# A nanobody against acylphosphatase, substitution by substitution

Let us begin with a leucine. It sat at the end of a helix in acylphosphatase from *Marinobacter nauticus*, our target, and the starting nanobody gathered side chains from CDR1 and CDR2 around it. Everything here, structures and binding outcomes alike, was predicted by computation rather than measured.

Target sequence: MTINRWHLLVSGKVQGVYYRASTEQKARELGLTGWVRNLPDGRVEIVAEGEPLQLKALHEWCHEGPERAVVDEVAAQELPATQEFTDFRTTH

Starting nanobody: QVQLQESGGGLVQPGGSLRLSCAASGLTLSNAVMSWYRQAPGKERELVATTFSGGTEPQYADSVKGRFTISRDNAKNTVSLQMNSLKPEDTAVYYCNLIRFENGERYSYWGQGTQVTVSS

Modelled complex:
């Protein structure tokens, strides 16, 4: 079984548009663990762990985001999985 | 007690079709992520297809895209894999997997597998 870890950085009009809350809900629907947070530079940062197809679905969703978001770029990087997460939550 | 039981495997000629089914008991499929995996002899188990409980479209491994279709029937507590245009490379034991969150924690369950053999 392959548990992968992806680090995602989302740019655009992505703060103040319910992006974090929507990401938390979507990740749980996809069966992923990890976290999402706002960065001081205006981006949204996501770390997600799960199986490749579940992570692919999150990555695809991130390009759209919630209705009020305007996503300019989703930068993705695969990292070694740690399996440290049991839930998905918004963090600081 | 959660149990997953796969069925529908067998021997089929190249180009043929099979439909696998996975029946779940001990829980409902609502809010579950359901996947099919396969393991060929001498290889590691690989993810083939995933279907989600929400509105997210199913996802497929590149090697089966366009040939396999995953579907779920929450009323019957089953998930199916329609396999068309089968190739010898699809020969494997196919496993059903279920993931769901309960009380904020993720749980994963596995079936016992069903053999699919694609050969003349």
């Amino acid at each position: 079984m392959t548990i992968n870890r992806w680090h995602l950085l989302v740019s655009g009009k992505v703060q103040g548009v319910y992006y974090r809350a929507s990401t938390e809900q979507k990740a749980r629907e996809l069966g992923l663990t990890g976290w999402v947070r706002n960065l001081p530079d205006g981006r949204v940062e996501i770390v997600a762990e799960g199986e490749p197809l579940q992570l692919k679905a999150l990555h695809e969703w991130c390009h759209e985001g919630p209705e009020r978001a305007v996503v300019d770029e989703v930068a993705a990087q695969e990292l070694p999985a740690t399996q440290e997460f049991t839930d998905f939550r918004t963090t600081h | 007690q959660v149990q997953l039981q796969e069925s529908g495997g067998g021997l089929v000629q190249p180009g043929g079709s099979l439909r696998l089914s996975c029946a779940a008991s001990g829980l409902t499929l609502s809010n579950a992520v359901m996947s099919w995996y396969r393991q060929a002899p001498g290889k590691e188990r690989e993810l083939v297809a995933t279907t989600f409980s929400g509105g997210t479209e199913p996802q497929y491994a590149d090697s089966v895209k366009g040939r396999f279709t995953i579907s779920r029937d929450n009323a019957k507590n089953t998930v199916s894999l329609q396999m068309n245009s089968l190739k010898p490379e699809d020969t494997a034991v196919y496993y059903c997997n279920l993931i769901r969150f309960e009380n904020g924690e993720r749980y994963s369950y596995w079936g016992q597998g069903t053999q699919v053999t694609v050969s003349s």

We count residues sequentially along each chain, without an antibody numbering scheme. That leucine was target L30, met by binder V33, F52 and T56. Nearby, target L53 lay against binder L47, T50 and Q59. A script chose the substitutions, and each mutant was built on and compared with the best design so far, the reference.

## F to L at position 52

In CDR2, binder F52 rested against target L30, Q54 and A57. With leucine there, computed binding went down sharply. The nanobody could no longer be placed reliably, perhaps because leucine could not fill the space the ring had occupied.

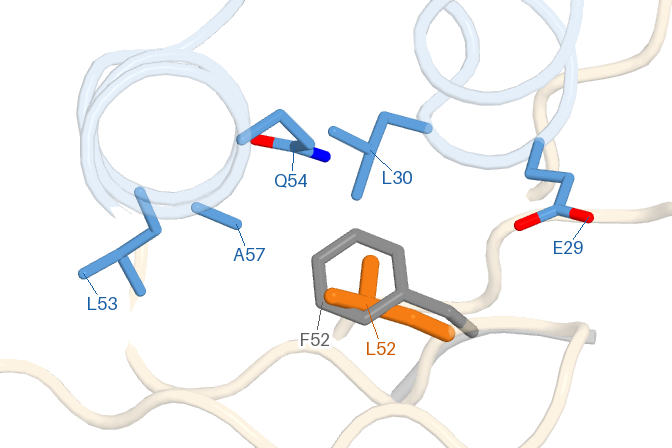
F to L at position 52, with the old side chain gray, the new one orange, and target E29, L30, L53, Q54 and A57 blue. The close-ups each come from a single predicted structure, whose polar contacts are dashed; the description keeps to bonds found in a majority of the models.

## F to D at position 52, G to K at position 104

This mutant replaced the same ring with aspartate and put lysine at CDR3's G104, which grazed target T86 and D87. It ranked lower, and its placement was uncertain. A charge beside target L30 was a plausible cost, though the lysine may also have mattered.

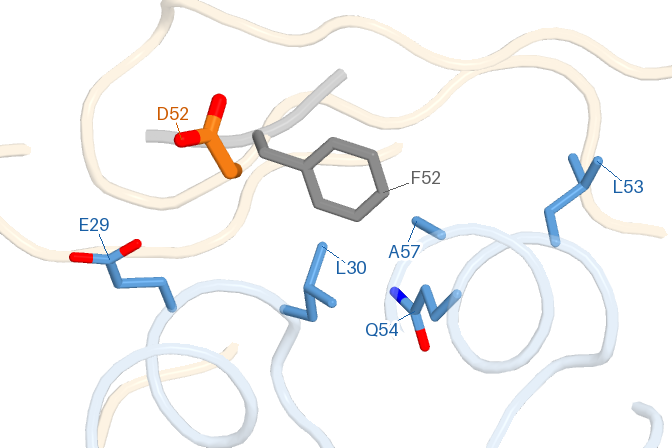
F to D at position 52, beside target L30, Q54 and A57.

## T to S at position 28

Binder T28, in CDR1, had no lasting contact with the target. Changing it to serine left computed binding essentially unchanged, and the substitution was not kept. Serine also stayed clear, so the missing methyl group probably mattered little.

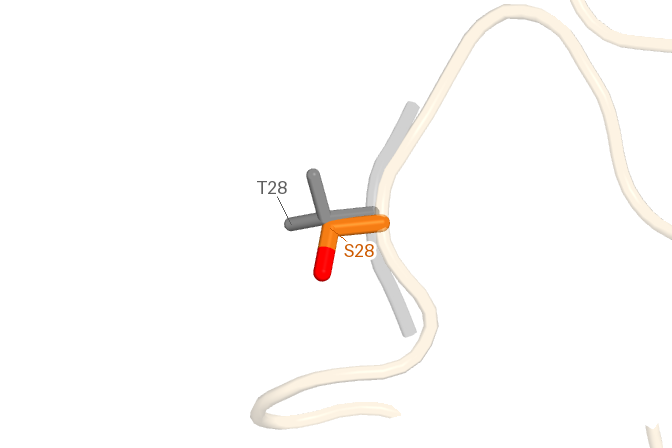
T to S at position 28, with no target residue near enough to draw.

## F to W at position 52, G to R at position 54

Here the ring against target L30 became tryptophan, while binder G54, which brushed target E29, became arginine. The mutant was expected to be a much weaker binder. No dependable complex emerged; either addition of bulk could have crowded CDR2.

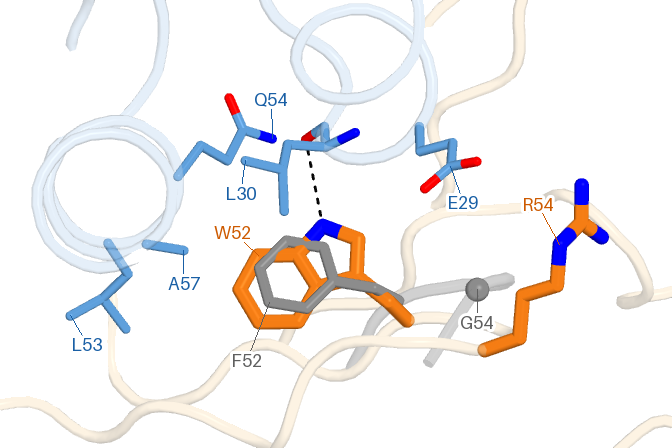
F to W at position 52 and G to R at position 54, near target E29, L30 and A57.

## T to D at position 50, G to Y at position 54

Binder T50, which leaned on target L53, became aspartate, and the glycine near target E29 became tyrosine. Computed binding fell steeply, leaving no trustworthy arrangement. Charge against a leucine, or a ring in a tight loop, might have been responsible.

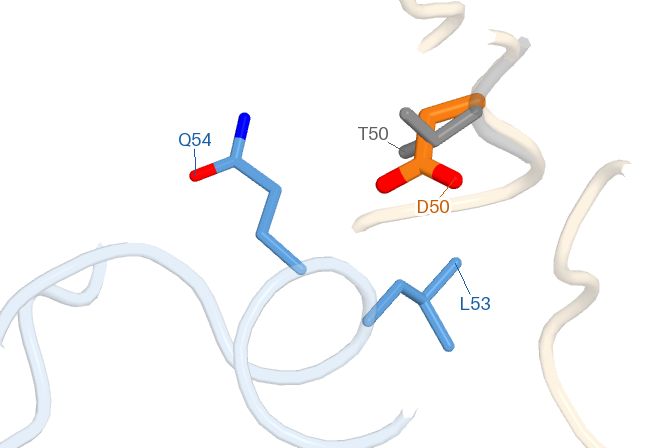
T to D at position 50, overlaid on the earlier design's pose, with target L53 and Q54.

## F to T at position 52, I to F at position 99

Threonine replaced the ring beside target L30, and phenylalanine replaced CDR3's I99, which skimmed target G31 and Q54. This pair ranked far lower. Its contacts could not be established, and although losing F52 could have sufficed, the effects were not separated.

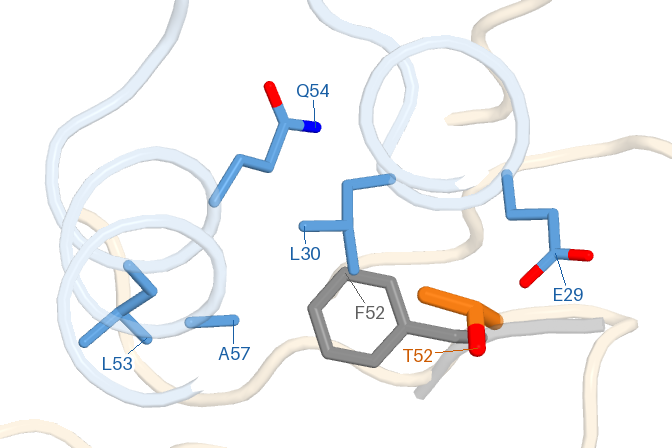
F to T at position 52, overlaid on the earlier design's pose, with target L30, Q54 and A57.

## E to P at position 57

Binder E57, in CDR2, made no consistent target contact. With proline in its place, computed binding went up, and this mutant became the reference. Proline made none either, so direct contacts did not explain the gain. Its restricted backbone may have steadied the loop.

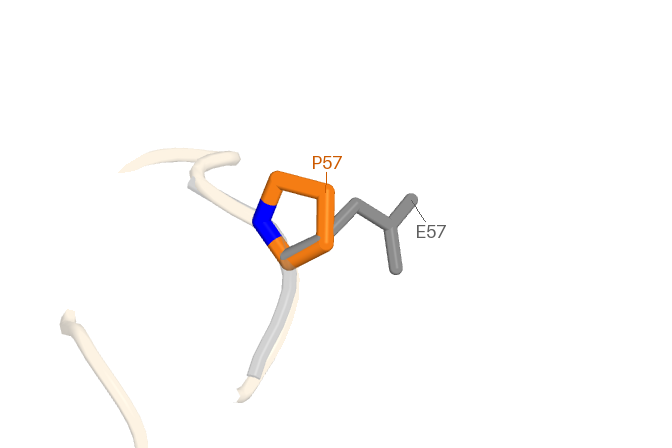
E to P at position 57, with no target residue within drawing distance.

## E to V at position 105

In CDR3, E105 only grazed target T86. The valine mutant was expected to be a weaker binder. Valine kept that light touch, but hydrogen bonds vanished elsewhere, from the backbone of binder G54 to target E29 and from binder Q59 to target E60. That suggested a shift in how the whole nanobody sat.

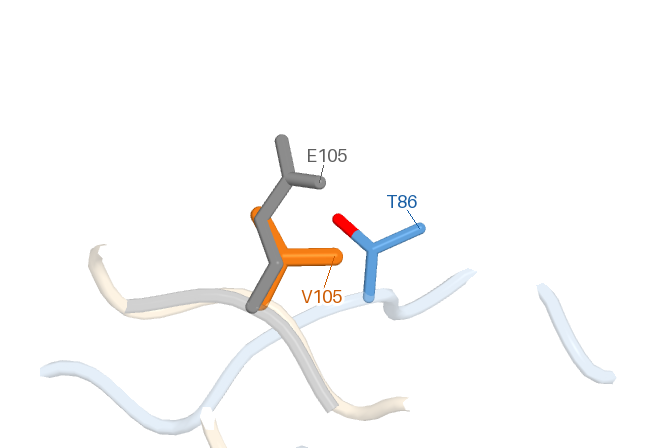
E to V at position 105, beside target T86.

## R to V at position 106

In the reference, CDR3's R106 lay against target T33, formed a salt bridge with E51 and hydrogen-bonded to the backbone of G31, while its own backbone bonded to that of target T86. Valine sent computed binding far down. The complex became uncertain, plausibly because valine lacked arginine's reach and charge.

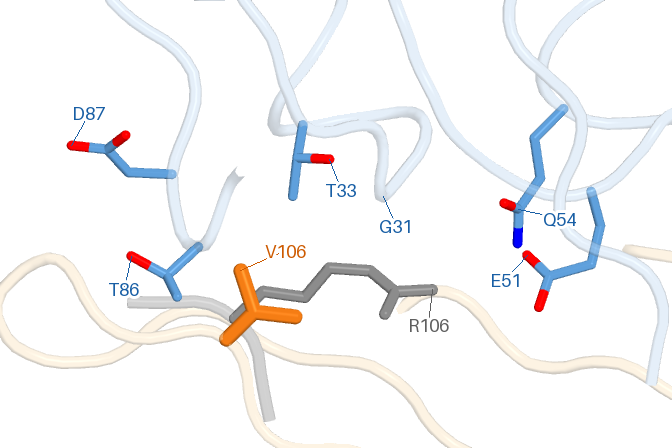
R to V at position 106, overlaid on the earlier design's pose, with target G31, T33, E51 and T86.

## I to V at position 99

Binder I99 lightly touched target G31, E51 and Q54. Shortened to valine, it gave a mutant that ranked lower. Only the touch on G31 remained, and hydrogen bonds from binder T56 to target E29 and binder Q59 to target E60 were lost. The smaller side chain may have supported the interface less well.

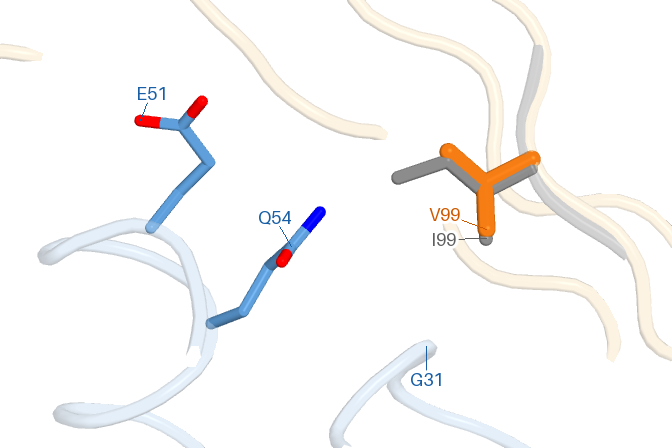
I to V at position 99, with target G31, E51 and Q54.

## Q to Y at position 59

CDR2's Q59 lay along target L53 and A57 and hydrogen-bonded to E60. Tyrosine made for a much weaker predicted binder. No clear docking position survived, perhaps because a rigid ring could not follow the path of the slender, flexible glutamine.

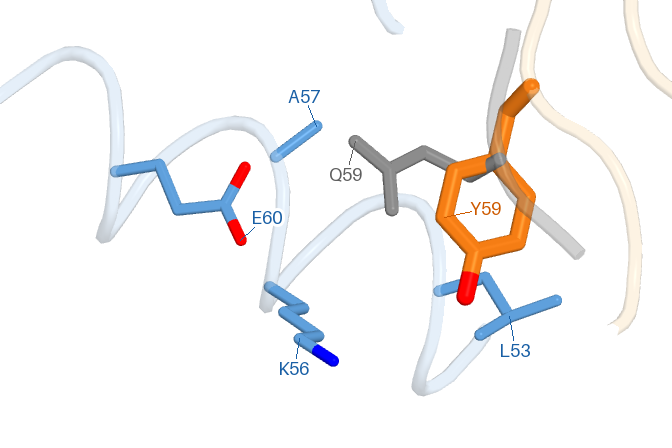
Q to Y at position 59, with target L53, K56, A57 and E60.

## F to Y at position 52, Q to E at position 59

Now the ring against target L30 gained a hydroxyl, and the amide bonded to target E60 became an acid. Computed binding dropped a long way, with no reliable geometry to inspect. Burying the hydroxyl or bringing negative charges together could each have been costly.

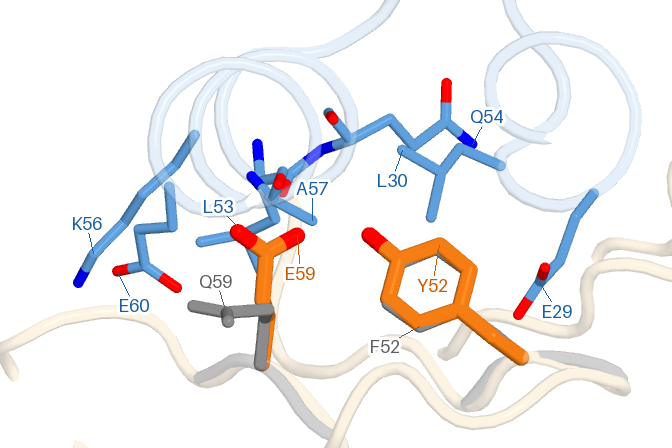
F to Y at position 52 and Q to E at position 59, overlaid on the earlier design's pose, with target L30, A57 and E60.

## V to I at position 33

CDR1's V33 nestled against target L30, and isoleucine added just one carbon. The mutant ranked far lower. It found no convincing fit, which hinted that there was little spare room beside that leucine.

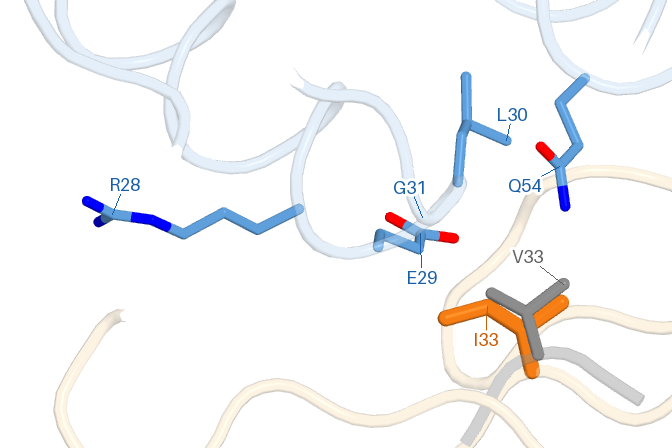
V to I at position 33, with target E29, L30 and G31.

## R to L at position 106

Leucine took the place of the arginine that engaged target G31, T33, E51 and T86. The expected result was a much weaker binder, with unresolved contacts. Leucine was longer than valine, but presumably just as unable to replace arginine's polar interactions.

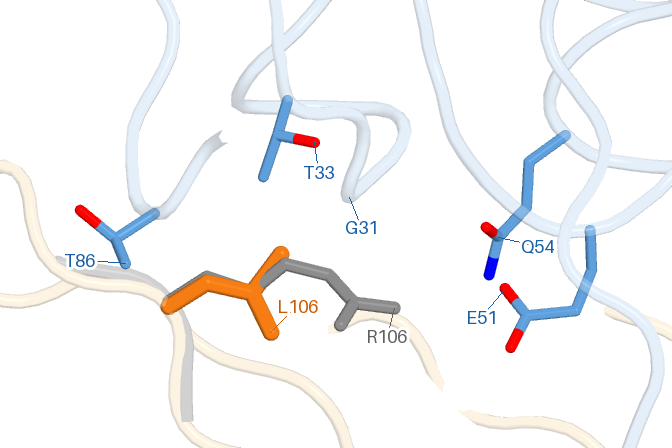
R to L at position 106, overlaid on the earlier design's pose, with target G31, T33, E51 and T86.

## F to V at position 52

Valine replaced the ring spanning target L30, Q54 and A57. Computed binding went down heavily, and the nanobody's position was ill defined. As with leucine, being hydrophobic was apparently insufficient without phenylalanine's size and flat shape.

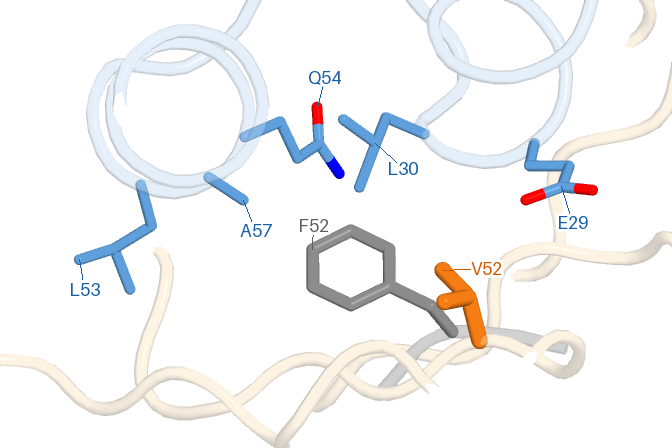
F to V at position 52, with target L30, Q54 and A57.

## N to R at position 103, S to H at position 108

Neither N103 nor S108, both in CDR3, held a regular target contact. With arginine and histidine in their places, the mutant ranked higher and became the reference, retaining P57. R103 stayed clear, H108 brushed target M1 and E51, and binder Q59 gained contact with target K56. Histidine may have extended the interface, but neither substitution was tested alone.

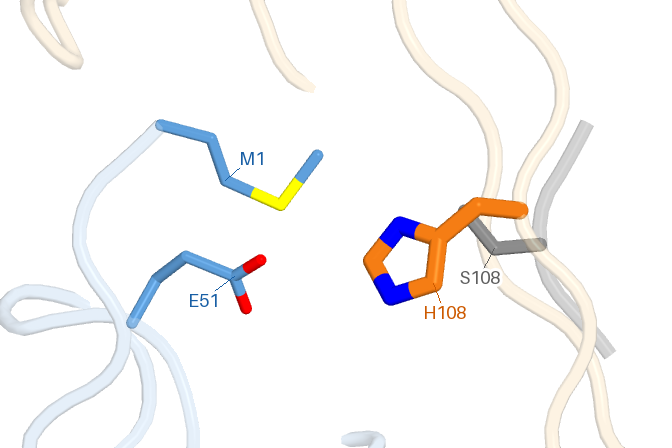
S to H at position 108, with target M1 and E51.

## G to P at position 54, F to Y at position 101

Proline replaced binder G54, whose backbone hydrogen-bonded to target E29, and tyrosine replaced CDR3's F101, which rested on target R28, G31 and T33. Computed binding plunged, and no credible complex formed. Proline's lack of a backbone NH could have broken that bond, though the added hydroxyl might also have interfered.

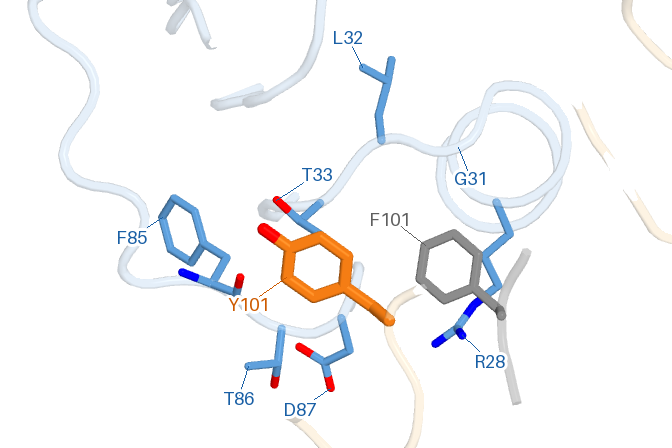
F to Y at position 101, overlaid on the earlier design's pose, with target R28, G31 and T33.

## I to L at position 99

The isoleucine skimming target G31, E51 and Q54 became its isomer, leucine. This mutant was expected to be a stronger binder and became the reference. Leucine only grazed G31 and Q54, so its contacts offered no clear explanation. Keeping the volume while moving the branch point may have eased the fit.

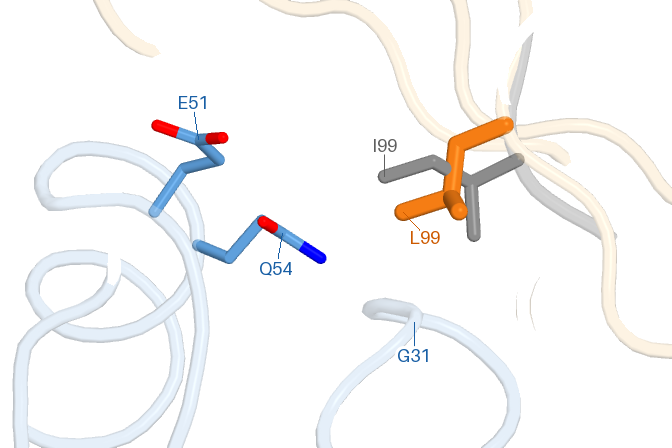
I to L at position 99, with target G31, E51 and Q54.

## The resulting design and the target's preferences

That last reference was the best overall. It carried E to P at position 57, I to L at position 99, N to R at position 103 and S to H at position 108. It ranked far higher than the start, although its interface was predicted with only moderate confidence.

Final nanobody: QVQLQESGGGLVQPGGSLRLSCAASGLTLSNAVMSWYRQAPGKERELVATTFSGGTPPQYADSVKGRFTISRDNAKNTVSLQMNSLKPEDTAVYYCNLLRFERGERYHYWGQGTQVTVSS

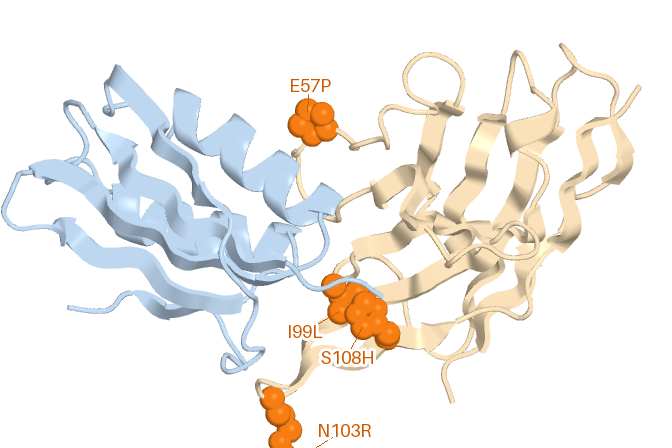
The final complex, with the target pale blue, the binder pale orange and side chains differing from the start as orange spheres.

So what did the predictions favor? At the center, they favored closely fitted side chains: binder V33 and F52 against target L30, with L47 and T50 against target L53. Around these, binder G54, G55 and T56 offered backbone hydrogen bonds to target E29, and Q59 offered an amide to target E60. In the final model, binder Y37 bonded to target E51, binder Y60 and D62 engaged target K56, and binder F101 covered target G31 and T33. The rings of binder Y37, H108 and W110 met target M1.

The predictions argued against replacing F52, enlarging V33 or putting a ring at position 59, and against valine at positions 99 and 105. They also favored arginine over valine or leucine at position 106, although its contacts did not persist in the final model. Replacing G54 always fared badly, but was never tested alone. What they rewarded was an intact center with adjustments around it: proline at position 57, leucine at position 99, and R103 together with H108.